# A minibinder against a thioredoxin-dependent peroxiredoxin

The binder covered a surface made of a stretch of strands with the loop that joins them, the start of a helix with the loop leading into it, and a few neighbouring residues. This lysine-rich surface belongs to a thioredoxin-dependent peroxiredoxin from Candidatus Methanomassiliicoccus intestinalis. All structures and outcomes here were computed, and none was measured in an experiment.

Target sequence: MSDTQLKSGDDAPSFKLDSAEGEISLSDFKKIILYFYSKDNTSGCTKQAVSFNESYESFKKMEYEIIGISKDTVSSHKKFAEKYGLKFHLLSDPDCKTAEAYGVRKEKMMYGKKVMGTVRSAFIIEEGKIVSALYNIKAESSAESVLEALKINE

Starting binder, 94 residues: QSEFEKFFEAMLPVRDELVALIEKNPNVSEKKQIKLKAPVLRKFYKKHGKHYNKLIKKYAKSDDKDFVRIMNKYADDEELMNVLMIEEFLELLN

Modelled complex:
């Protein structure tokens, strides 16, 4: 059962996932902007990645590391990051276990069959705790949504 | 490789065309994206709609476990889902 959404104050589910920069764990960084997206090189996910990349320096100034997670391979992530000049980490979650733990997988019906999809979401994590959990965010304004949440939780 | 999976693979060039189209138009609204994608999708549907409808009707009524597996494999691919859910996509223009 993975439809339970996280909230402020919850322990952030741990992860240890591969990337182009090697294996990255939740505990590697004190302050993380973590976001989940569905697939490299789709229009929505590209807009979202560019949104975070355009604000990269702002988040870095606040000492946040930006981490994106999808089920794509490390090879796919590497090509996606190179294509768009992405400055942050993309982690491979091929079995969607981390996405499920963060409550970002949602059941939907397609042609009478149950299918699982990814809810566009972002999380502010500080020292292993969820500071803010943002579900159902817009791709093109993802970074702005996180920046607004940071102001509210100051 | 199932008949449905082969059909999904035939949709990949259309999916790639949609992605390339939006990459050339990065700052358009969601509404304008739908309008930009529509001619590509109409061309695909005009050419393949009879085959598409036959396959969807067949597999929607079946207990075919490969259909569910394949749908889950591609459910997160926005542009491929535009092709698969083409009738629903085109209704957004009305």
């Amino acid at each position: 059962m993975s439809d339970t959404q996280l909230k402020s104050g919850d322990d952030a589910p741990s992860f240890k996932l591969d990337s182009a920069e090697g294996e990255i764990s939740l505990s590697d960084f004190k302050k993380i902007i973590l976001y989940f997206y569905s697939k490299d090189n789709t229009s929505g996910c590209t807009k979202q990645a560019v949104s975070f990349n355009e604000s990269y320096e702002s988040f870095k100034k606040m000492e946040y590391e930006i981490i994106g997670i999808s089920k794509d391979t490390v090879s796919s992530h590497k090509k996606f990051a190179e294509k768009y000049g992405l400055k942050f980490h993309l982690l491979s979650d091929p079995d969607c276990k981390t996405a499920e733990a963060y409550g970002v997988r949602k059941e939907k019906m397609m042609y009478g069959k149950k299918v699982m999809g990814t809810v566009r979401s972002a999380f502010i994590i500080e020292e292993g705790k969820i500071v803010s959990a943002l579900y159902n965010i817009k791709a093109e304004s993802s970074a702005e949504s996180v920046l607004e949440a940071l102001k509210i939780n100051e | 490789q199932s008949e449905f999976e082969k059909f999904f693979e035939a949709m990949l060039p259309v999916r790639d065309e949609l992605v390339a189209l939006i990459e050339k138009n990065p700052n358009v609204s969601e509404k304008k994206q739908i309008k930009l994608k529509a001619p590509v999708l109409r061309k695909f549907y005009k050419k393949h709609g009879k085959h598409y409808n036959k396959l969807i009707k067949k597999y929607a009524k079946s207990d075919d476990k490969d259909f569910v597996r394949i749908m889950n494999k591609y459910a997160d691919d926005e542009e491929l889902m535009n092709v698969l859910m083409i009738e629903e996509f085109l209704e957004l223009l009305n």

Each trial altered the best design so far, called the reference, and was compared with it.

## Trial 1: glutamine in place of Asn72

Glutamine in place of Asn72 was predicted to stabilize the complex. In the binder's third helix, the asparagine had packed on target Val115 and hydrogen-bonded to the backbone of Met116. Glutamine kept both contacts but lost a backbone hydrogen bond to target Lys71, while binder Met71 gained packing on target Tyr111. The longer amide may have let the helix settle more comfortably against the strand. This design became the reference.

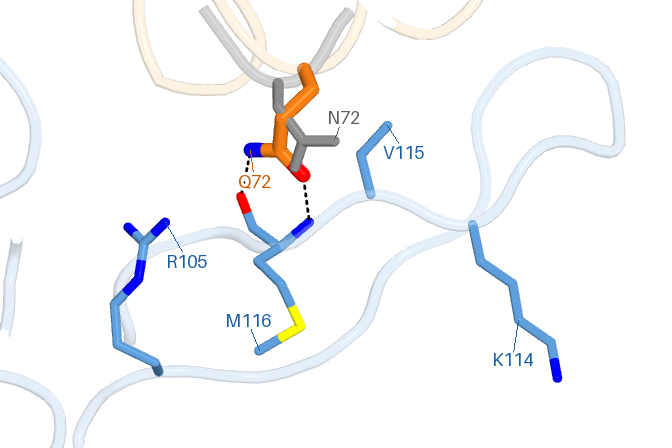
Glutamine (orange) in place of binder Asn72 (gray), with target Arg105, Lys114, Val115 and Met116 (blue). In every panel, a dashed line is a polar contact in that particular model; some don't hold up in repeat predictions, and the text doesn't count them.

## Trial 2: arginine in place of Met71

With arginine in place of Met71, the binder was predicted to hold the target far more loosely than the reference did. The methionine, also in the third helix, had lain against target Met110 and Tyr111, whereas the variant could not be placed with confidence. A charged group probably suited this nonpolar patch poorly, especially with target Lys113 nearby. Methionine stayed.

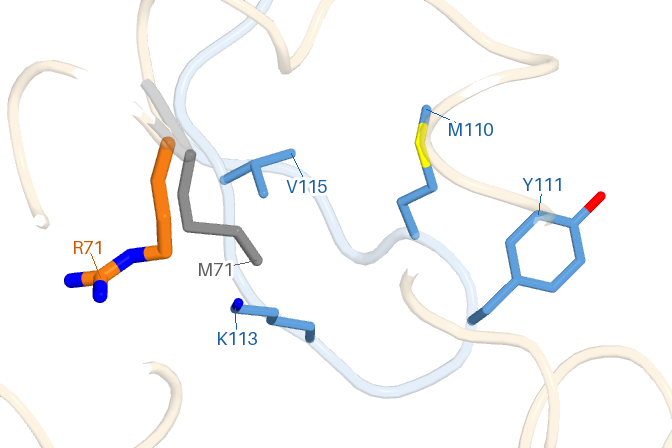
Arginine in place of binder Met71, with target Met110, Tyr111, Lys113 and Val115.

## Trial 3: threonine in place of Ala60

For the variant with threonine in place of Ala60, the computed strength of binding persisted. This second-helix position lost its packing on target Tyr111 but kept its hydrogen bond to Lys113. That bond came from the binder's backbone, which may explain why a slightly larger side chain was tolerated. The reference kept alanine.

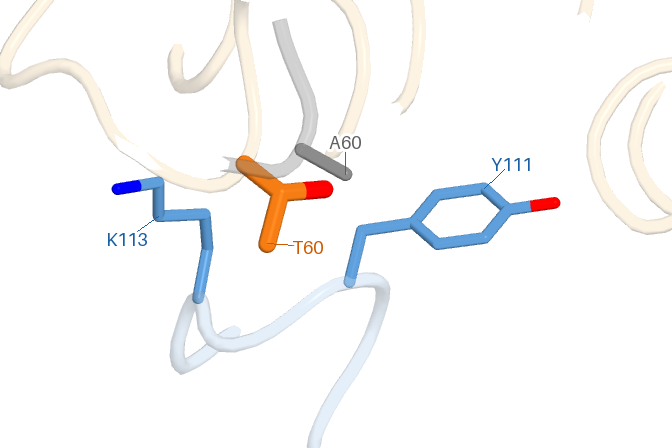
Threonine in place of binder Ala60, with target Tyr111 and Lys113.

## Trial 4: phenylalanine in place of Met85

The binder bearing phenylalanine in place of Met85 underperformed the reference in the prediction. Both side chains, in the loop after the fourth helix, packed on target Met110 and Tyr111, so the contacts did not explain the decline. Perhaps the rigid ring fitted less well than a flexible chain. The change was dropped.

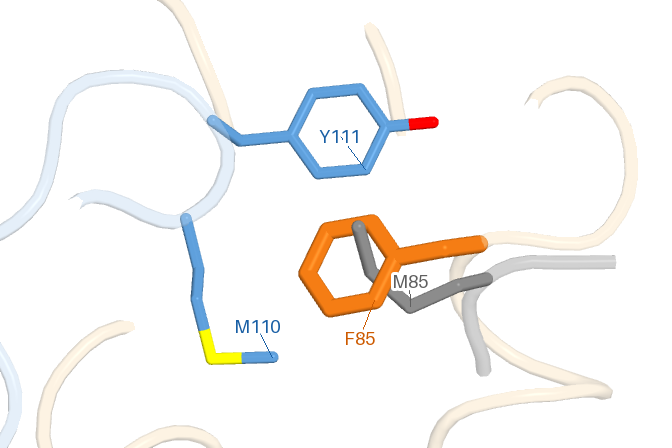
Phenylalanine in place of binder Met85, with target Met110 and Tyr111.

## Trial 5: lysine in place of Ala75

Lysine in place of Ala75 greatly destabilized the modelled complex. From the loop between the third and fourth helices, the alanine had packed on target Val115 and made a backbone hydrogen bond to Lys108. With lysine, no reliable binding arrangement emerged. A long, positive side chain was probably both crowded and repelled so near target Arg105 and Lys108. Alanine was retained.

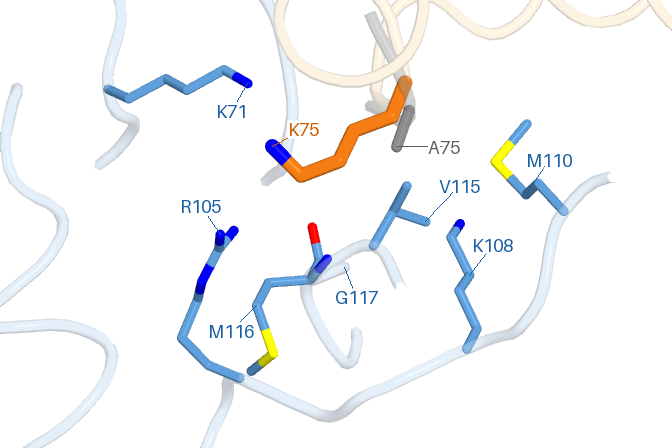
Lysine in place of binder Ala75, with target residues including Arg105, Lys108 and Val115.

## Trial 6: tryptophan in place of Glu23

With tryptophan in place of Glu23, the predicted grip on the target was looser than the reference's. The glutamate, in the first helix, had packed against target Lys83 and formed a salt bridge with it. Tryptophan lay on Tyr84 instead, and aromatic packing apparently did not make up for removing a negative charge beside the lysine. The change was set aside.

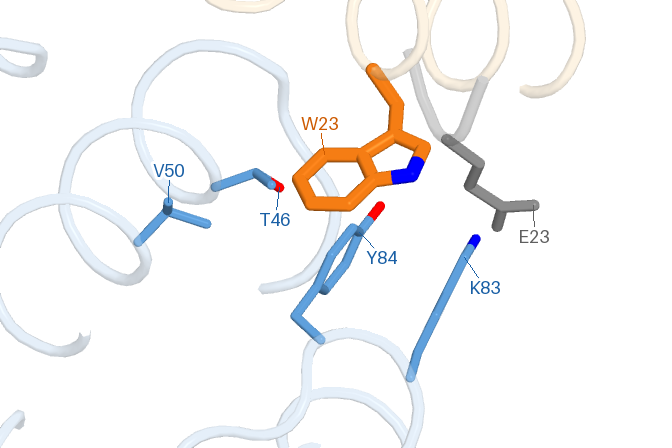
Tryptophan in place of binder Glu23, with target Thr46, Val50, Lys83 and Tyr84.

## Trial 7: methionine in place of Gln33

With methionine in place of Gln33, the computed strength of binding grew. This second-helix glutamine had hydrogen-bonded to target Ser43 and packed on Lys47, while methionine simply packed on Ser43. Elsewhere, binder Ile22 gained packing on target Thr46, binder Pro26 met target Tyr84, and the backbone of binder Asn27 bonded to target Lys47. The benefit may therefore have come from better seating of this whole end of the binder. The variant became the reference.

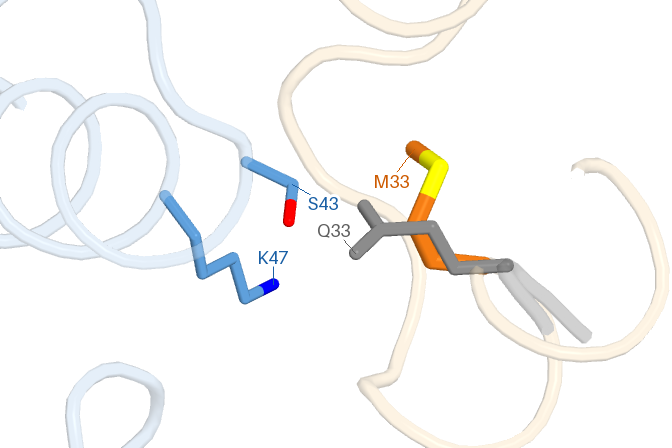
Methionine in place of binder Gln33, with target Ser43 and Lys47.

## Trial 8: histidine in place of Tyr52

The binder bearing histidine in place of Tyr52 was predicted to perform like the reference. The shorter second-helix side chain lost the hydrogen bond to target Tyr111 and found no lasting partner. Binder Leu84 gained packing on Tyr111, while binder Asp76 lost its backbone bond to target Ser38 and binder Met85 its packing on target Met110. The tyrosine's bond seemed dispensable, but the reference was kept.

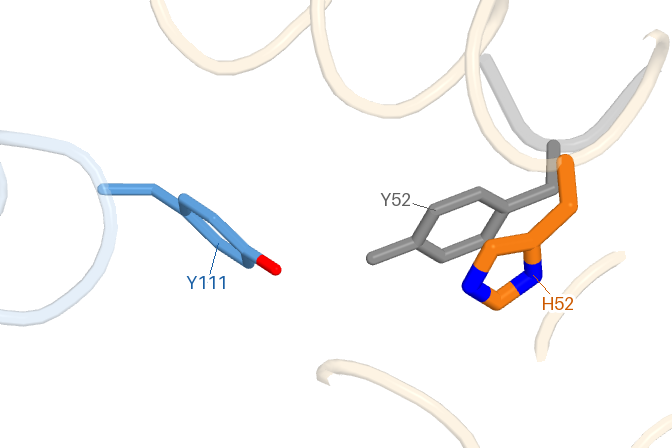
Histidine in place of binder Tyr52, with target Tyr111.

## Trial 9: aspartate in place of Glu30 and leucine in place of Met71

Aspartate in place of Glu30, together with leucine in place of Met71, was predicted to stabilize the complex. In the second helix, Glu30 had made a backbone hydrogen bond to target Glu140 despite their like charges. Aspartate lost that bond and stayed near Glu140, but formed a salt bridge with target Lys47. Leucine kept the methionine's packing on target Met110 and exchanged Tyr111 for Lys113.

Binder Val28 took over from Asn27 in hydrogen bonding to target Lys47, and binder Glu79 stopped packing on target Ser43. Either the new charge pair or the reshaped nonpolar contact could have helped, and neither change was tested alone. Both were carried forward.

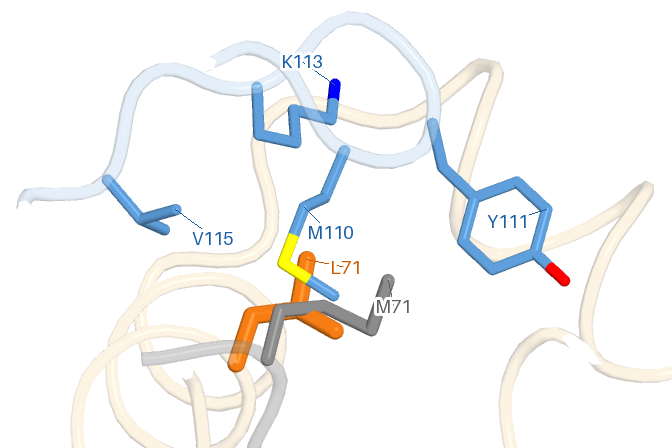
Leucine in place of binder Met71, with target Met110, Tyr111, Lys113 and Val115.

## Trial 10: aspartate in place of Lys46 and histidine in place of Tyr52

With aspartate in place of Lys46 and histidine in place of Tyr52, the modelled binder held on about as tightly as the reference. Position 46, in the second helix, had no persistent target contact with either charge. Histidine again gave up the bond to target Tyr111, and binder Arg15 came near the like charge of target Lys39. These shifts apparently mattered little, and neither change was adopted.

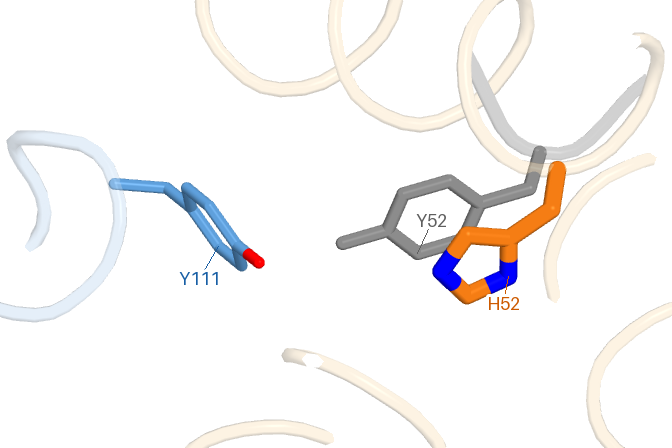
Histidine in place of binder Tyr52, with target Tyr111.

## Trial 11: tyrosine in place of Ala60 and tryptophan in place of Asp76

For the variant with tyrosine in place of Ala60 and tryptophan in place of Asp76, predicted binding weakened sharply. Ala60 had offered a backbone bond to target Lys113. Asp76, in the loop before the fourth helix, had formed salt bridges with target Lys71 and Arg105 and hydrogen bonds with Ser38 and Thr118. The variant had no trustworthy placement. Losing that carboxylate was the likelier cause, though a bulky tyrosine could also have interfered. Both changes were discarded.

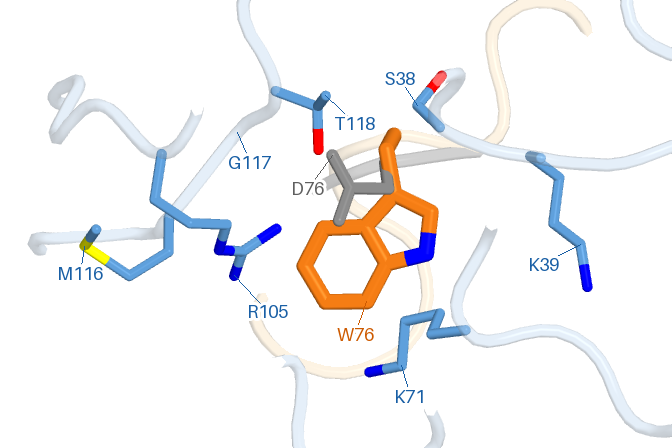
Tryptophan in place of binder Asp76, with target residues including Ser38, Lys71, Arg105 and Thr118.

## Trial 12: methionine in place of Leu84

The binder bearing methionine in place of Leu84 fell short of the reference in the prediction. Either residue made a backbone hydrogen bond from the fourth helix to target Tyr111, so the contacts offered no explanation. Leucine may have supported the binder's own packing better, and it stayed.

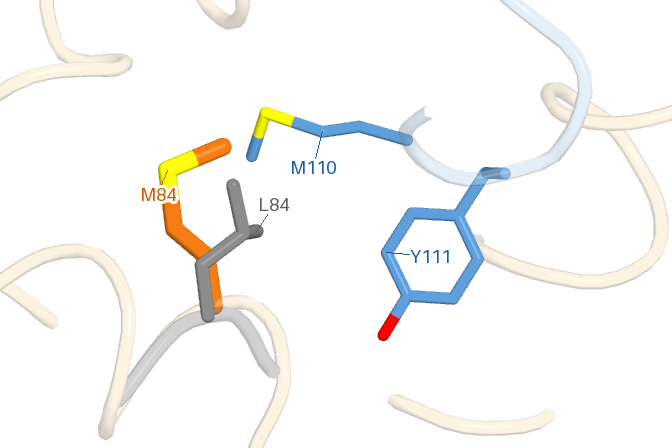
Methionine in place of binder Leu84, with target Met110 and Tyr111.

## Trial 13: proline in place of Ile22 and asparagine in place of Glu78

Proline in place of Ile22, with asparagine in place of Glu78, strongly destabilized the computed complex. Ile22, in the first helix, had covered target Thr42, Ser43 and Thr46, but proline reached only Ser43. Glu78, in the fourth helix, had packed on Thr42 and hydrogen-bonded to Ser43 and the Gly44 backbone, whereas asparagine merely grazed target Ser38, Thr42 and Arg120. Binder Pro26 and Met33 also lost their packing, although Asp76 gained some on target Gly117.

A carboxylate suits the exposed backbone amides at the start of a target helix, and proline tends to disrupt a helix it sits within, so either change could have done the damage. Neither was kept.

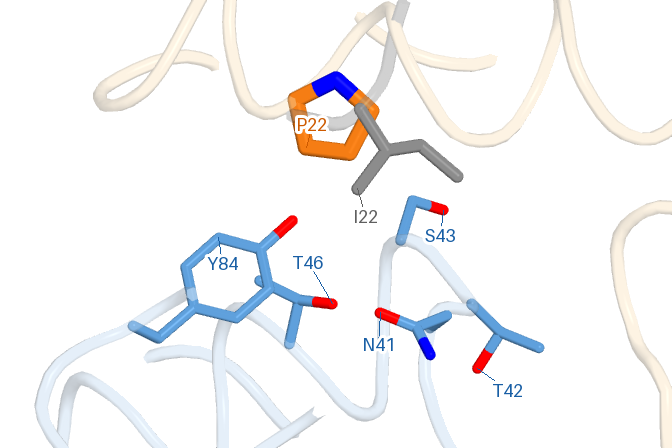
Proline in place of binder Ile22, with target Asn41, Thr42, Ser43, Thr46 and Tyr84.

## Trial 14: methionine in place of Phe7

With methionine in place of Phe7, the binder was expected to hold on about as tightly as the reference. Neither residue made lasting contact with the target from this first-helix position. Binder Leu71 gained packing on target Tyr111, binder Tyr52 and Leu84 lost their hydrogen bonds to it, and binder Met33 left target Ser43. The shifts had no clear net effect, and phenylalanine remained.

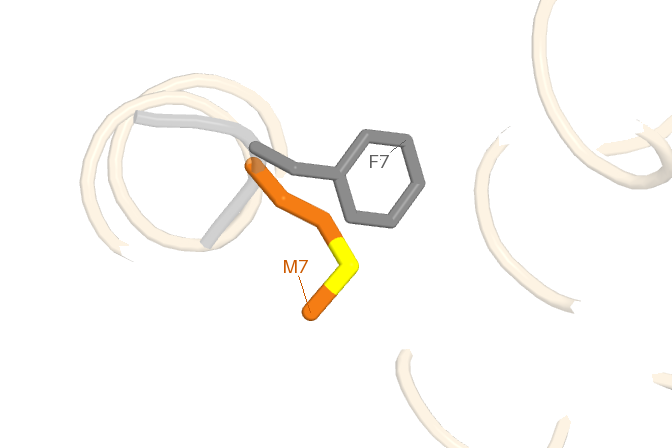
Methionine in place of binder Phe7, with no target residue close enough to be drawn.

## Trial 15: arginine in place of Glu23 and phenylalanine in place of Tyr59

With arginine in place of Glu23 and phenylalanine in place of Tyr59, the predicted strength of binding shrank. In this reference Glu23 only packed on target Lys83, as did arginine. Position 59, in the second helix, just brushed target Lys113 with either ring. A positive charge beside Lys83 was a plausible cost, consistent with the tryptophan result at position 23, but the changes were not separated. Both were dropped.

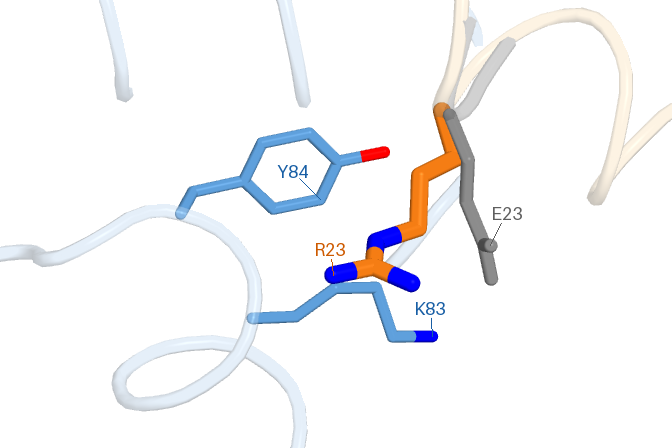
Arginine in place of binder Glu23, with target Lys83 and Tyr84.

## Trial 16: lysine in place of Tyr45

The binder bearing lysine in place of Tyr45 was computed to underperform the reference. Neither side chain engaged the target steadily from this second-helix position, although binder Met33 lost its packing on target Ser43. The effect was presumably indirect, perhaps through the binder's own fold. Tyrosine stayed.

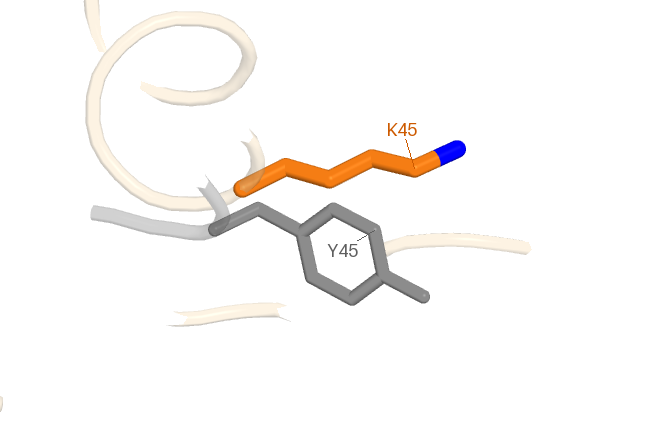
Lysine in place of binder Tyr45, with no target residue near enough to be drawn.

## Trial 17: lysine in place of Asp30 and threonine in place of Val68

Lysine in place of Asp30, with threonine in place of Val68, was predicted to destabilize the complex. The lysine lost the salt bridge to target Lys47 and did not pair with Glu140. In the third helix, valine had packed on target Lys113, while the more polar threonine only skimmed Lys113, Lys114 and Val115. Binder Asn27 regained its backbone bond to target Lys47, but binder Met33 left target Ser43 and binder Arg15 approached target Lys39. Either change could have been responsible, and neither was retained.

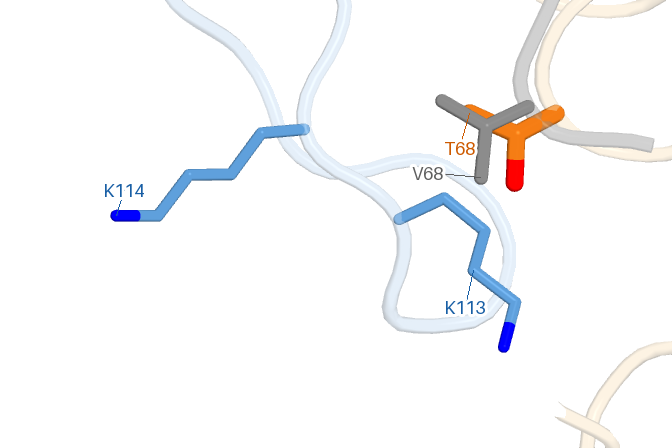
Threonine in place of binder Val68, with target Lys113 and Lys114.

## The final design

The best design came from trial 9 and carried aspartate in place of Glu30, methionine in place of Gln33, leucine in place of Met71 and glutamine in place of Asn72. It was predicted to bind far better than the starting design, with a confidently modelled interface.

Final sequence: QSEFEKFFEAMLPVRDELVALIEKNPNVSDKKMIKLKAPVLRKFYKKHGKHYNKLIKKYAKSDDKDFVRILQKYADDEELMNVLMIEEFLELLN

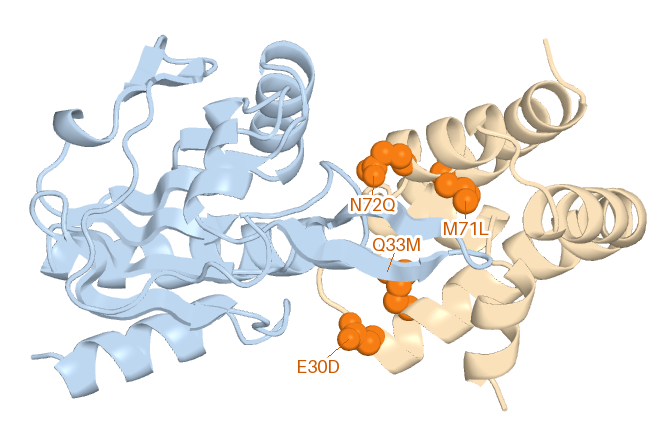
The whole final complex, with the target pale blue, the binder pale orange and the side chains that differ from the start as orange spheres.

## What this target wants from a binder

The predictions favored acidic side chains facing the target's positive and polar sites: binder Asp76 at target Lys71 and Arg105, Asp30 at Lys47, Glu23 beside Lys83, and Glu78 and Glu79 at the helix start around Ser43. Much of that evidence came from contacts and paired changes, so individual contributions remained uncertain.

Along the target's strands, they favored nonpolar side chains of moderate size, with binder Val68, Leu71 and Met85 against the patch formed by target Met110, Tyr111 and Lys113. Beside target Val115 they preferred a small residue at binder position 75 and glutamine at 72. Near target Ser43, binder Ile22 and Met33 supplied further packing.

Binder Tyr52 and Phe7 tolerated the replacements tried, and Ala60 accepted threonine. The predictions argued against positive charge at binder positions 71 and 75, against large rings at 23 and 85, and against replacing Leu84 or Tyr45 casually, since both mattered more than their target contacts suggested.